# Nanobody substitutions against a Pseudomonas immunoglobulin-like domain

The starting design is a 126-residue nanobody whose position on its target cannot be modelled reliably. The target is a bacterial spore germination immunoglobulin-like domain-containing protein from Pseudomonas, possibly a single domain of it. All structures and binding effects here are computed predictions rather than measurements.

Target sequence: MENDSSKPESDSIVLVPTPLIQNLKEGDKVAADFVIRGWASPYGAVVVVENSNAPYQQFGTAPVTSPTEWEFSLSKHSMGPGSYKISAYTHSGPQISHPTNPLSFEVI

Starting nanobody: EVQLVESGGGVVQPGGSLRLSCAASGFTSEIYAMYWYRQAAGIERELIASIPFRGLTWYVKSVKGRFTISRDNSENTMYLQMNSLRAEDTGLYYCAKTEYDSSTSSYYDETVDLYWGQGTLVTVSS

Structure prediction before any mutation:
């Protein structure tokens, strides 16, 4: 069914942008002290990194710092050796982003 | 097709409590956010609480500490526990959820449609 373009603006909401993971790609093998780095907006938001294999579980969160950067340390979130599949999304007050596509990697 | 049905509204004394429910039907994606809005007579609809699939809840200042949003994903139901109710909480309470689409990631803000329930009336009167 087509969207009704005559609906009031109150029938919609603005999502914040999906974060980017910039230094990790599908199939990478990383050390246990690896730090995921990326882009997210707005400043002061929080990126949530969750387990794509068990979406009821979060690995942790990372704040968006100046101006649009975030970092997520595997060791600080107890992600030791093993295989992982993660998604990330941004949370800014009542606003949330779409998640990233699941990304698989290994910690050696 | 997603449909949302609110229940649990009614008449309550100041200081009382109510628990609203929002039952979703239709298949929904795993990652989406749900919201409670309220509308008092003569006032624009106000967002009062939000809850993602999991993670951080948010509340508008006027209800923080008094209202608690929660969800049970196994039953596709969201709740709003309203305590310490005041006359100013009187209004029509709507649940809403985002339409999660499968569009690729975007590094710009985007506007998405909300699915809405019919509303449930809460009256706080002495």
């Amino acid at each position: 069914m087509e969207n009704d373009s005559s609906k009031p603006e109150s029938d919609s909401i603005v999502l914040v942008p999906t974060p980017l993971i910039q230094n990790l790609k599908e199939g990478d093998k990383v050390a246990a002290d690896f730090v995921i780095r990326g882009w997210a907006s707005p400043y002061g938001a929080v990126v949530v990194v969750e387990n794509s294999n068990a979406p009821y579980q979060q690995f942790g969160t990372a704040p968006v710092t100046s101006p649009t950067e975030w970092e997520f340390s595997l060791s600080k979130h107890s992600m030791g050796p093993g295989s992982y599949k993660i998604s990330a999304y941004t949370h800014s007050g009542p606003q949330i982003s779409h998640p990233t596509n699941p990304l698989s990697f290994e910690v050696i | 097709e997603v449909q949302l049905v609110e229940s649990g509204g009614g008449v309550v004394q100041p200081g009382g409590s109510l628990r609203l429910s929002c039952a979703a039907s239709g298949f929904t994606s795993e990652i989406y956010a749900m919201y409670w809005y309220r509308q008092a007579a003569g006032i624009e609809r106000e967002l009062i609480a939000s809850i993602p699939f999991r993670g951080l809840t948010w509340y508008v200042k006027s209800v923080k500490g008094r209202f608690t949003i929660s969800r049970d994903n196994s039953e596709n139901t969201m709740y709003l526990q309203m305590n310490s109710l005041r006359a100013e909480d009187t209004g029509l309470y709507y649940c809403a959820k985002t339409e999660y689409d499968s569009s690729t990631s975007s590094y710009y803000d985007e506007t998405v449609d909300l699915y809405w329930g019919q509303g449930t009336l809460v009256t706080v009167s002495s």

Numbering is sequential along each chain, and CDR1, CDR2 and CDR3 are the nanobody's binding loops. Each trial is compared with the parent, the best design so far. Substitutions are always in the binder.

## Trial 1: F53V and L56S

Both substitutions shrink hydrophobic CDR2 residues, whose partners are unknown while the parent's placement is uncertain. Predicted affinity for the variant goes down, and the parent stays. The variant cannot be placed either, so no contact explains the loss.

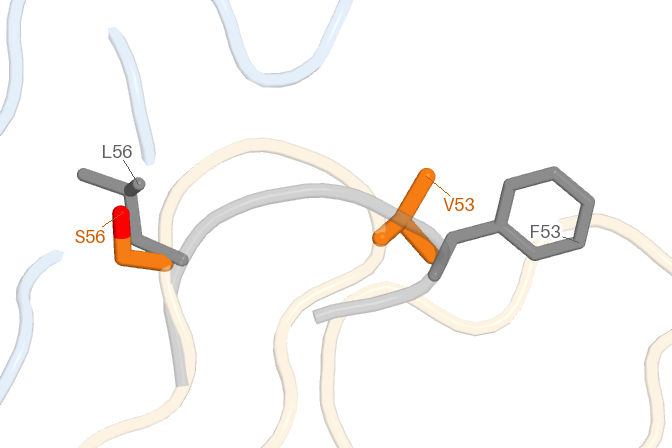
F53V and L56S, with the old binder laid onto the new pose, old side chains gray and new ones orange; target residues, blue in close-ups, are too distant to draw here. In every panel, a dashed line is a polar contact in that particular model; the text counts only contacts that most of the models share.

## Trial 2: W58V and E110V

Valine replaces both the large aromatic W58 in CDR2 and the acidic E110 in CDR3. After these substitutions, the computed affinity is lower. An aromatic surface and a charge are gone, but without a dependable pose neither can be blamed.

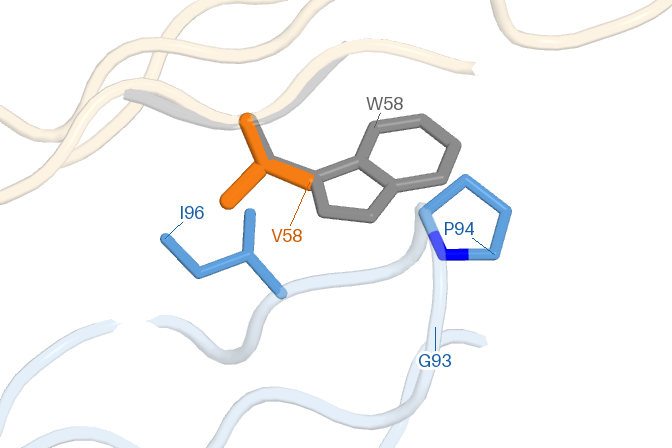
W58V with target G93, P94 and I96, the old binder laid onto the new pose.

## Trial 3: I31P and Y35V

In CDR1, proline replaces I31 and valine replaces Y35. The modelled interaction with the target suffers, and placement remains uncertain. Proline's backbone restriction or the missing aromatic ring could be responsible.

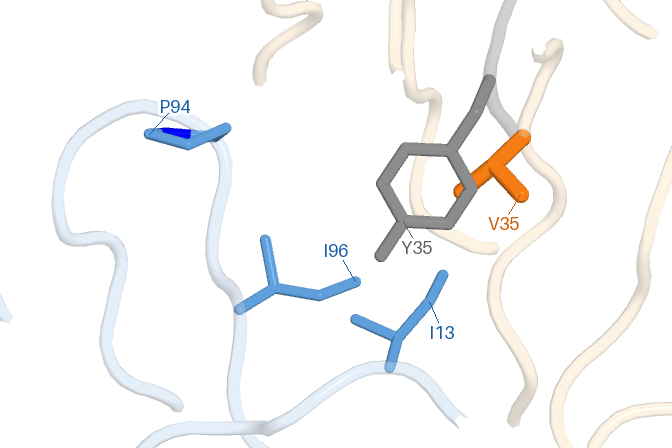
Y35V with target I13, P94 and I96.

## Trial 4: E30W and L56G

E30 in CDR1 becomes a bulky tryptophan, while L56 in CDR2 gives up its side chain. Predicted affinity falls. Glycine may loosen the loop, though there is no trustworthy complex to support that idea.

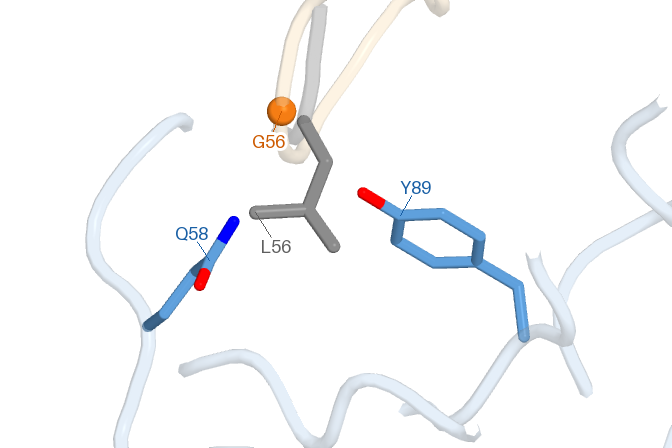
L56G with target Q58 and Y89, the old binder superposed on the new pose.

## Trial 5: R54F and S106R

This pair removes a positive charge from CDR2 and adds one to CDR3. After the exchange, the expected affinity is lower. Net charge is unchanged, and the still uncertain pose offers no explanation.

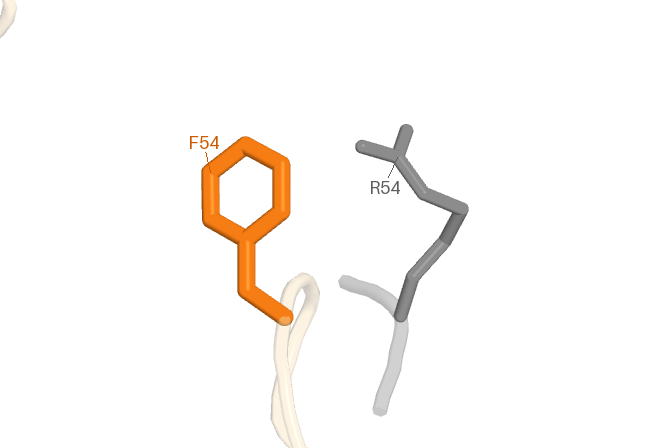
R54F, the old binder laid onto the new pose, with no target residue near enough to draw.

## Trial 6: Y108R and E110Q

CDR3 becomes more positive as Y108 turns into arginine and E110 into a neutral amide. The predicted interaction suffers. Glutamine keeps roughly the shape of glutamate, so altered charge or the lost ring may matter, but the contacts are unresolved.

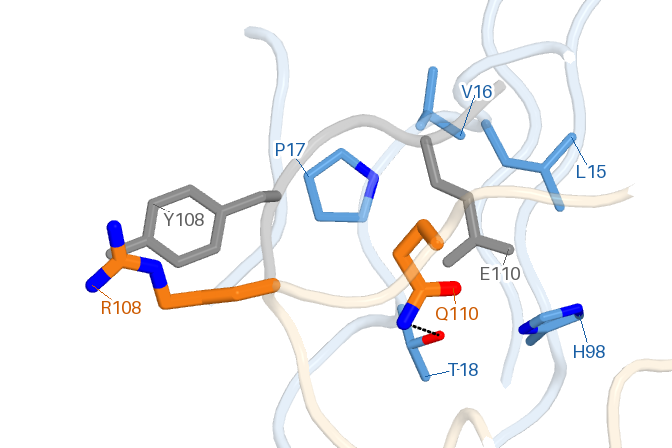
Y108R and E110Q with target L15, V16, P17, T18 and H98.

## Trial 7: Y100H and S106A

Within CDR3, Y100 takes a smaller, more polar ring and S106 loses its hydroxyl. Computed affinity goes down. No settled binding mode emerges to show why.

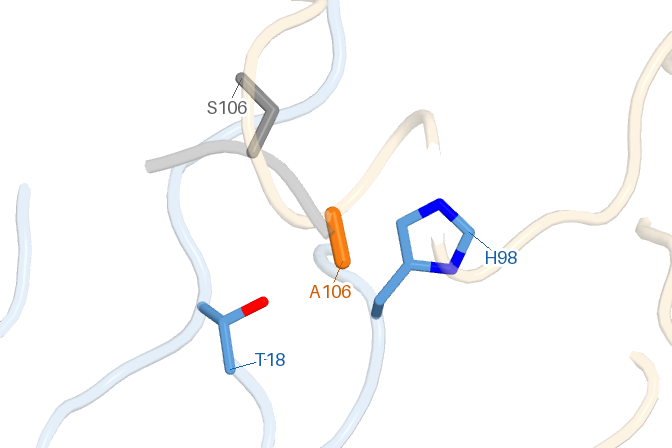
S106A with target T18 and H98, the old binder superposed on the new pose.

## Trial 8: R54Y and E110W

Aromatic residues replace the charged R54 in CDR2 and E110 in CDR3. With both in place, the predicted affinity is lower. The extra aromatic surface brings no reliable pose, and the cause stays open.

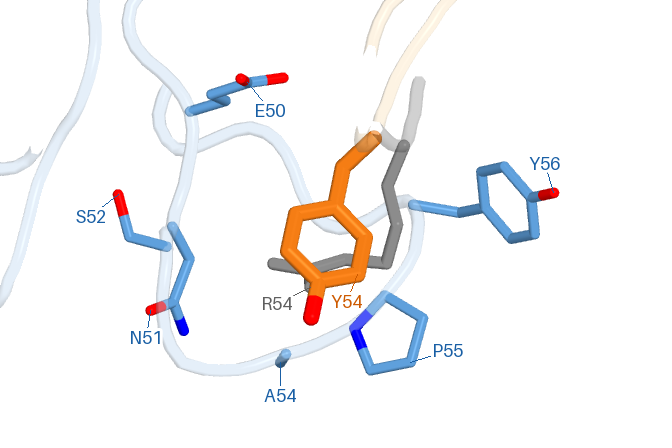
R54Y with target E50, N51, P55 and Y56, the old binder laid onto the new pose.

## Trial 9: R54N and T98K

R54 in CDR2 shortens to a neutral asparagine, and T98 at the base of CDR3 lengthens to a charged lysine. The modelled interaction weakens. Again, there are no dependable contacts to interpret.

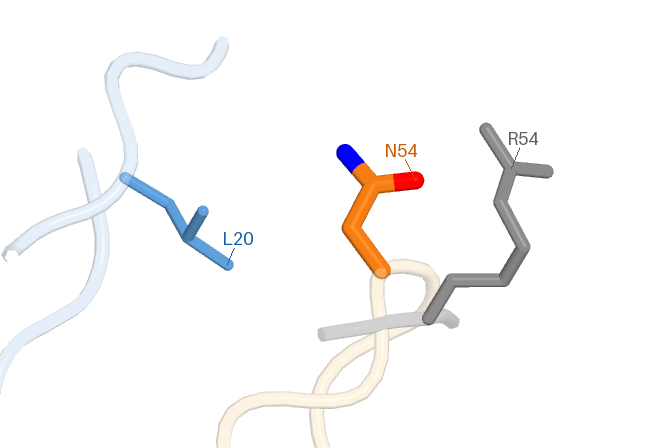
R54N with target L20, the old binder superposed on the new pose.

## Trial 10: Y100W and L114P

In CDR3, Y100 takes a larger ring and L114 becomes proline. Predicted affinity drops, leaving the starting design as the parent. Tryptophan adds bulk and proline removes a backbone hydrogen-bond donor, but the pose is too uncertain to implicate either.

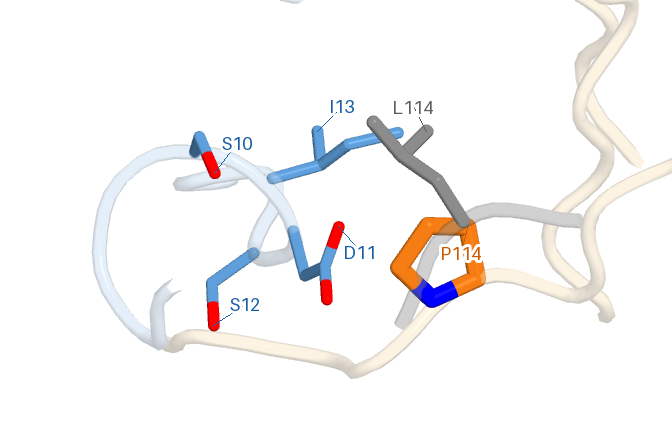
L114P with target S10, D11, S12 and I13.

## Trial 11: A33V and Y100L

A33 in CDR1 grows to valine, and Y100 in CDR3 becomes an aliphatic leucine; neither has known partners in the parent. After these substitutions, the predicted affinity is far higher, and the variant becomes the parent.

The nanobody now has a well-defined position. Its V33 rests against target I96, and its L100 nestles among target L15, H98 and P99. Branched hydrophobic side chains plausibly suit this largely nonpolar patch, and leucine may fit where tyrosine, histidine and tryptophan do not. Since the substitutions arrive together, their contributions cannot be separated.

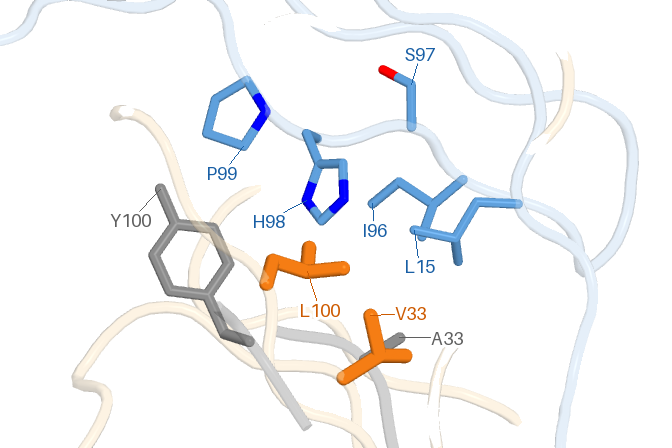
A33V and Y100L with target L15, I96, S97, H98 and P99.

## Trial 12: T111V and V112S

In CDR3, T111 grazes target S12, I13 and V14. Its neighbour V112 forms a backbone hydrogen bond with target I13 and leans on target L15. The predicted interaction between the target and this variant suffers, so the parent stays.

Binder V111 now meets target S12, and binder S112 keeps the old partners. Elsewhere, binder Y107 gains target A40, but binder F53 leaves target P99 and binder L56 leaves target V48 and H91. Those CDR2 losses, or serine's poorer match to a leucine surface, may explain the decline.

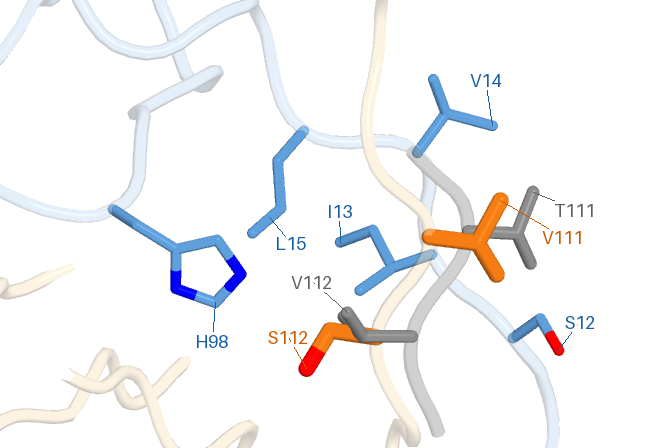
T111V and V112S with target S12, I13, V14, L15 and H98.

## Trial 13: L56I and E110Y

L56 in CDR2 lies against target V48 and H91. E110 in CDR3 pairs its backbone with target L15 and hydrogen-bonds to target H98. Predicted affinity for the variant goes down.

Binder I56 only brushes target Y89 and H91. Binder Y110 keeps the backbone pairing and reaches target P17, but loses the histidine bond. Other contacts come and go, including a new hydrogen bond from binder W116 to target D11. The gains apparently fail to offset looser packing and the lost polar contact.

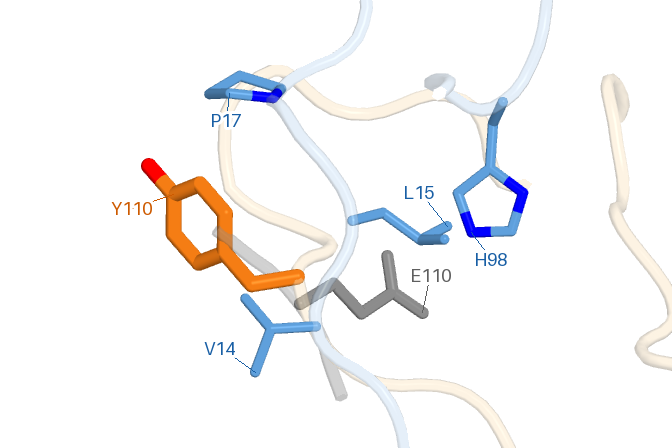
E110Y with target V14, L15, P17 and H98.

## Trial 14: L100A and S102Y

In CDR3, L100 contacts target L15, H98 and P99, while S102 skims target P99, T100 and N101. After these substitutions, the computed affinity is far lower.

Binder A100 reaches only target H98. Binder Y102 spreads over target P99, N101 and P102, and binder W116 gains target P8. Alanine probably leaves the hydrophobic patch underfilled, although the bulky tyrosine could carry its own cost.

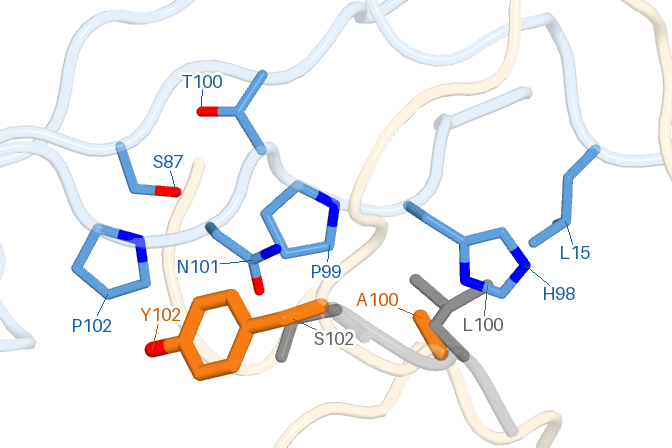
L100A and S102Y with target L15, H98, P99, N101 and P102.

## Trial 15: R54Y and E110T

R54 in CDR2 forms a salt bridge with target E50, lies along target P55 and Y56, and hydrogen-bonds through its backbone to target Y89. E110 in CDR3 bonds to target L15 and H98. The modelled interaction suffers.

The pose shifts. Binder Y54 contacts target Y56 and Q57, bonding to the backbone of the former, but the salt bridge is gone. Binder T110 retains only the backbone pairing with target L15. Both charged residues seem to supply specific polar contacts that their replacements cannot reproduce.

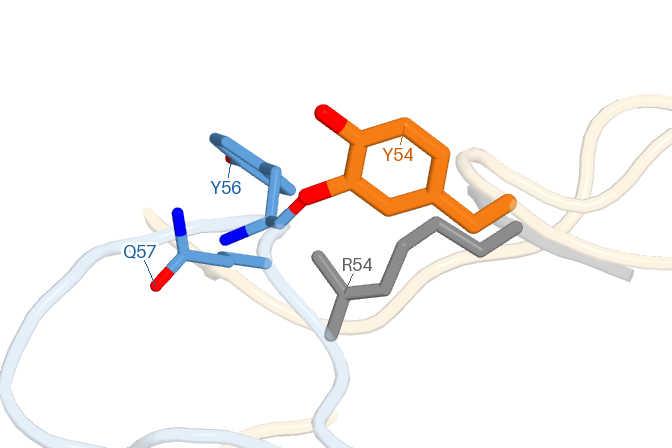
R54Y with target Y56 and Q57, the old binder laid onto the new pose.

## Trial 16: S105N and Y107V

In CDR3, S105 has only slight contact with target T18, and Y107 rests on target L20 and W39. Predicted affinity stays about the same, and the parent is retained.

Binder N105 grazes target L20, while binder V107 still reaches target W39. This part of the loop appears tolerant, unless the two effects cancel.

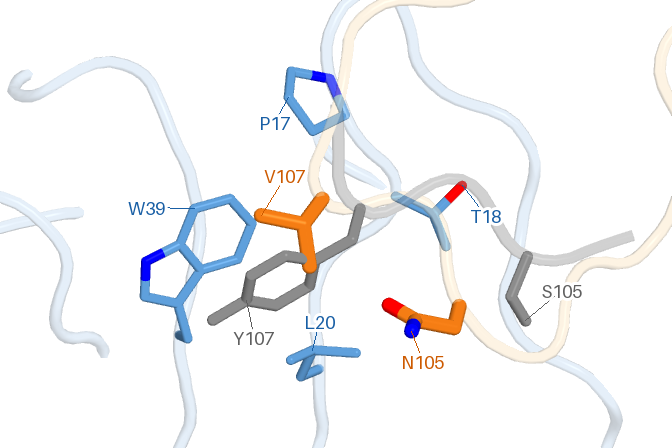
S105N and Y107V with target P17, T18, L20 and W39.

## Trial 17: P52A and T104D

P52 in CDR2 sits against target I96, and T104 in CDR3 lightly touches target T18, H98 and P99. After these substitutions, the predicted affinity is far higher, and both pass into the new parent.

Binder D104 hydrogen-bonds to the backbone and side chain of target N101, which also gains a bond from binder S102. Binder Y108 settles onto target P17 and W39. Meanwhile, binder A52 only grazes target I96, binder V33 loses that contact, and the backbones of binder R54 and G55 release target Y89.

Aspartate is a good acceptor for amide NH groups, so the new network may anchor CDR3. Removing the proline could also help the nanobody reseat, and neither substitution is tested alone.

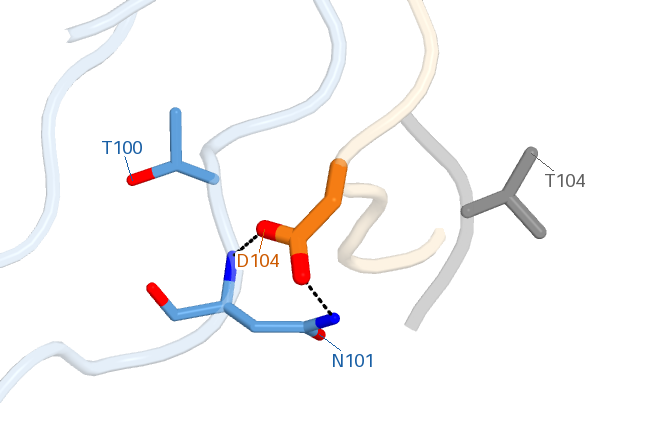
T104D with target T100 and N101, the old binder superposed on the new pose.

## Trial 18: S102D and L114F

In CDR3, S102 hydrogen-bonds to target N101, while L114 pairs its backbone with target D11 and contacts target S12. The predicted interaction suffers greatly, and the parent stays.

The variant can no longer be placed reliably, so any reason is tentative. Binder D102 might repel its neighbours D101 and D104, or phenylalanine might crowd the target strand.

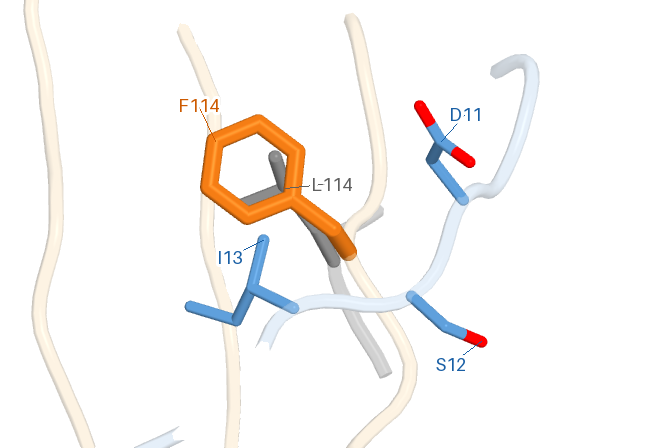
L114F with target D11, S12 and I13.

## The resulting design

The best design comes from trial 17 and carries A33V, P52A, Y100L and T104D. It is predicted to bind far better than the start, with a confidently modelled interface.

Final nanobody: EVQLVESGGGVVQPGGSLRLSCAASGFTSEIYVMYWYRQAAGIERELIASIAFRGLTWYVKSVKGRFTISRDNSENTMYLQMNSLRAEDTGLYYCAKTELDSSDSSYYDETVDLYWGQGTLVTVSS

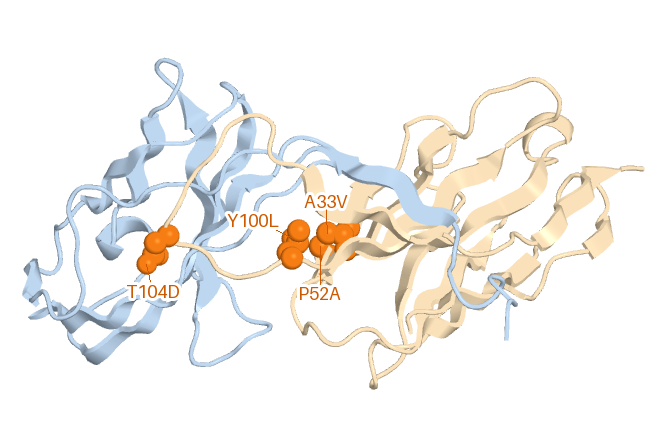
The whole final complex, with the target pale blue, the binder pale orange and side chains that differ from the start as orange spheres.

## What this target wants from a binder

The predictions favor a CDR3 that runs alongside a target strand, with the backbones of binder E110, V112 and L114 bonded to target L15, I13 and D11, respectively. They also favor a medium-sized aliphatic residue at binder position 100, against target L15 and H98, and short hydrogen-bonding residues, binder S102 and D104, facing target N101. Valine at binder position 33 and alanine at 52 accompany the gains, though their own roles are unclear.

In CDR2, the favored design keeps R54 for its salt bridge with target E50. Hydrophobic residues surround it, with binder F53 on target Y89 and P99, binder L56 on target H91, and binder W58 on target G93 and P94.

Because every trial pairs substitutions, advice about single positions remains an inference. On the binder, the predictions discourage replacing R54, L56 or E110, putting alanine or an aromatic ring at 100, making 112 polar, placing tyrosine or aspartate at 102, and placing proline or phenylalanine at 114. Positions 105 and 107 appear to leave the most room for variation.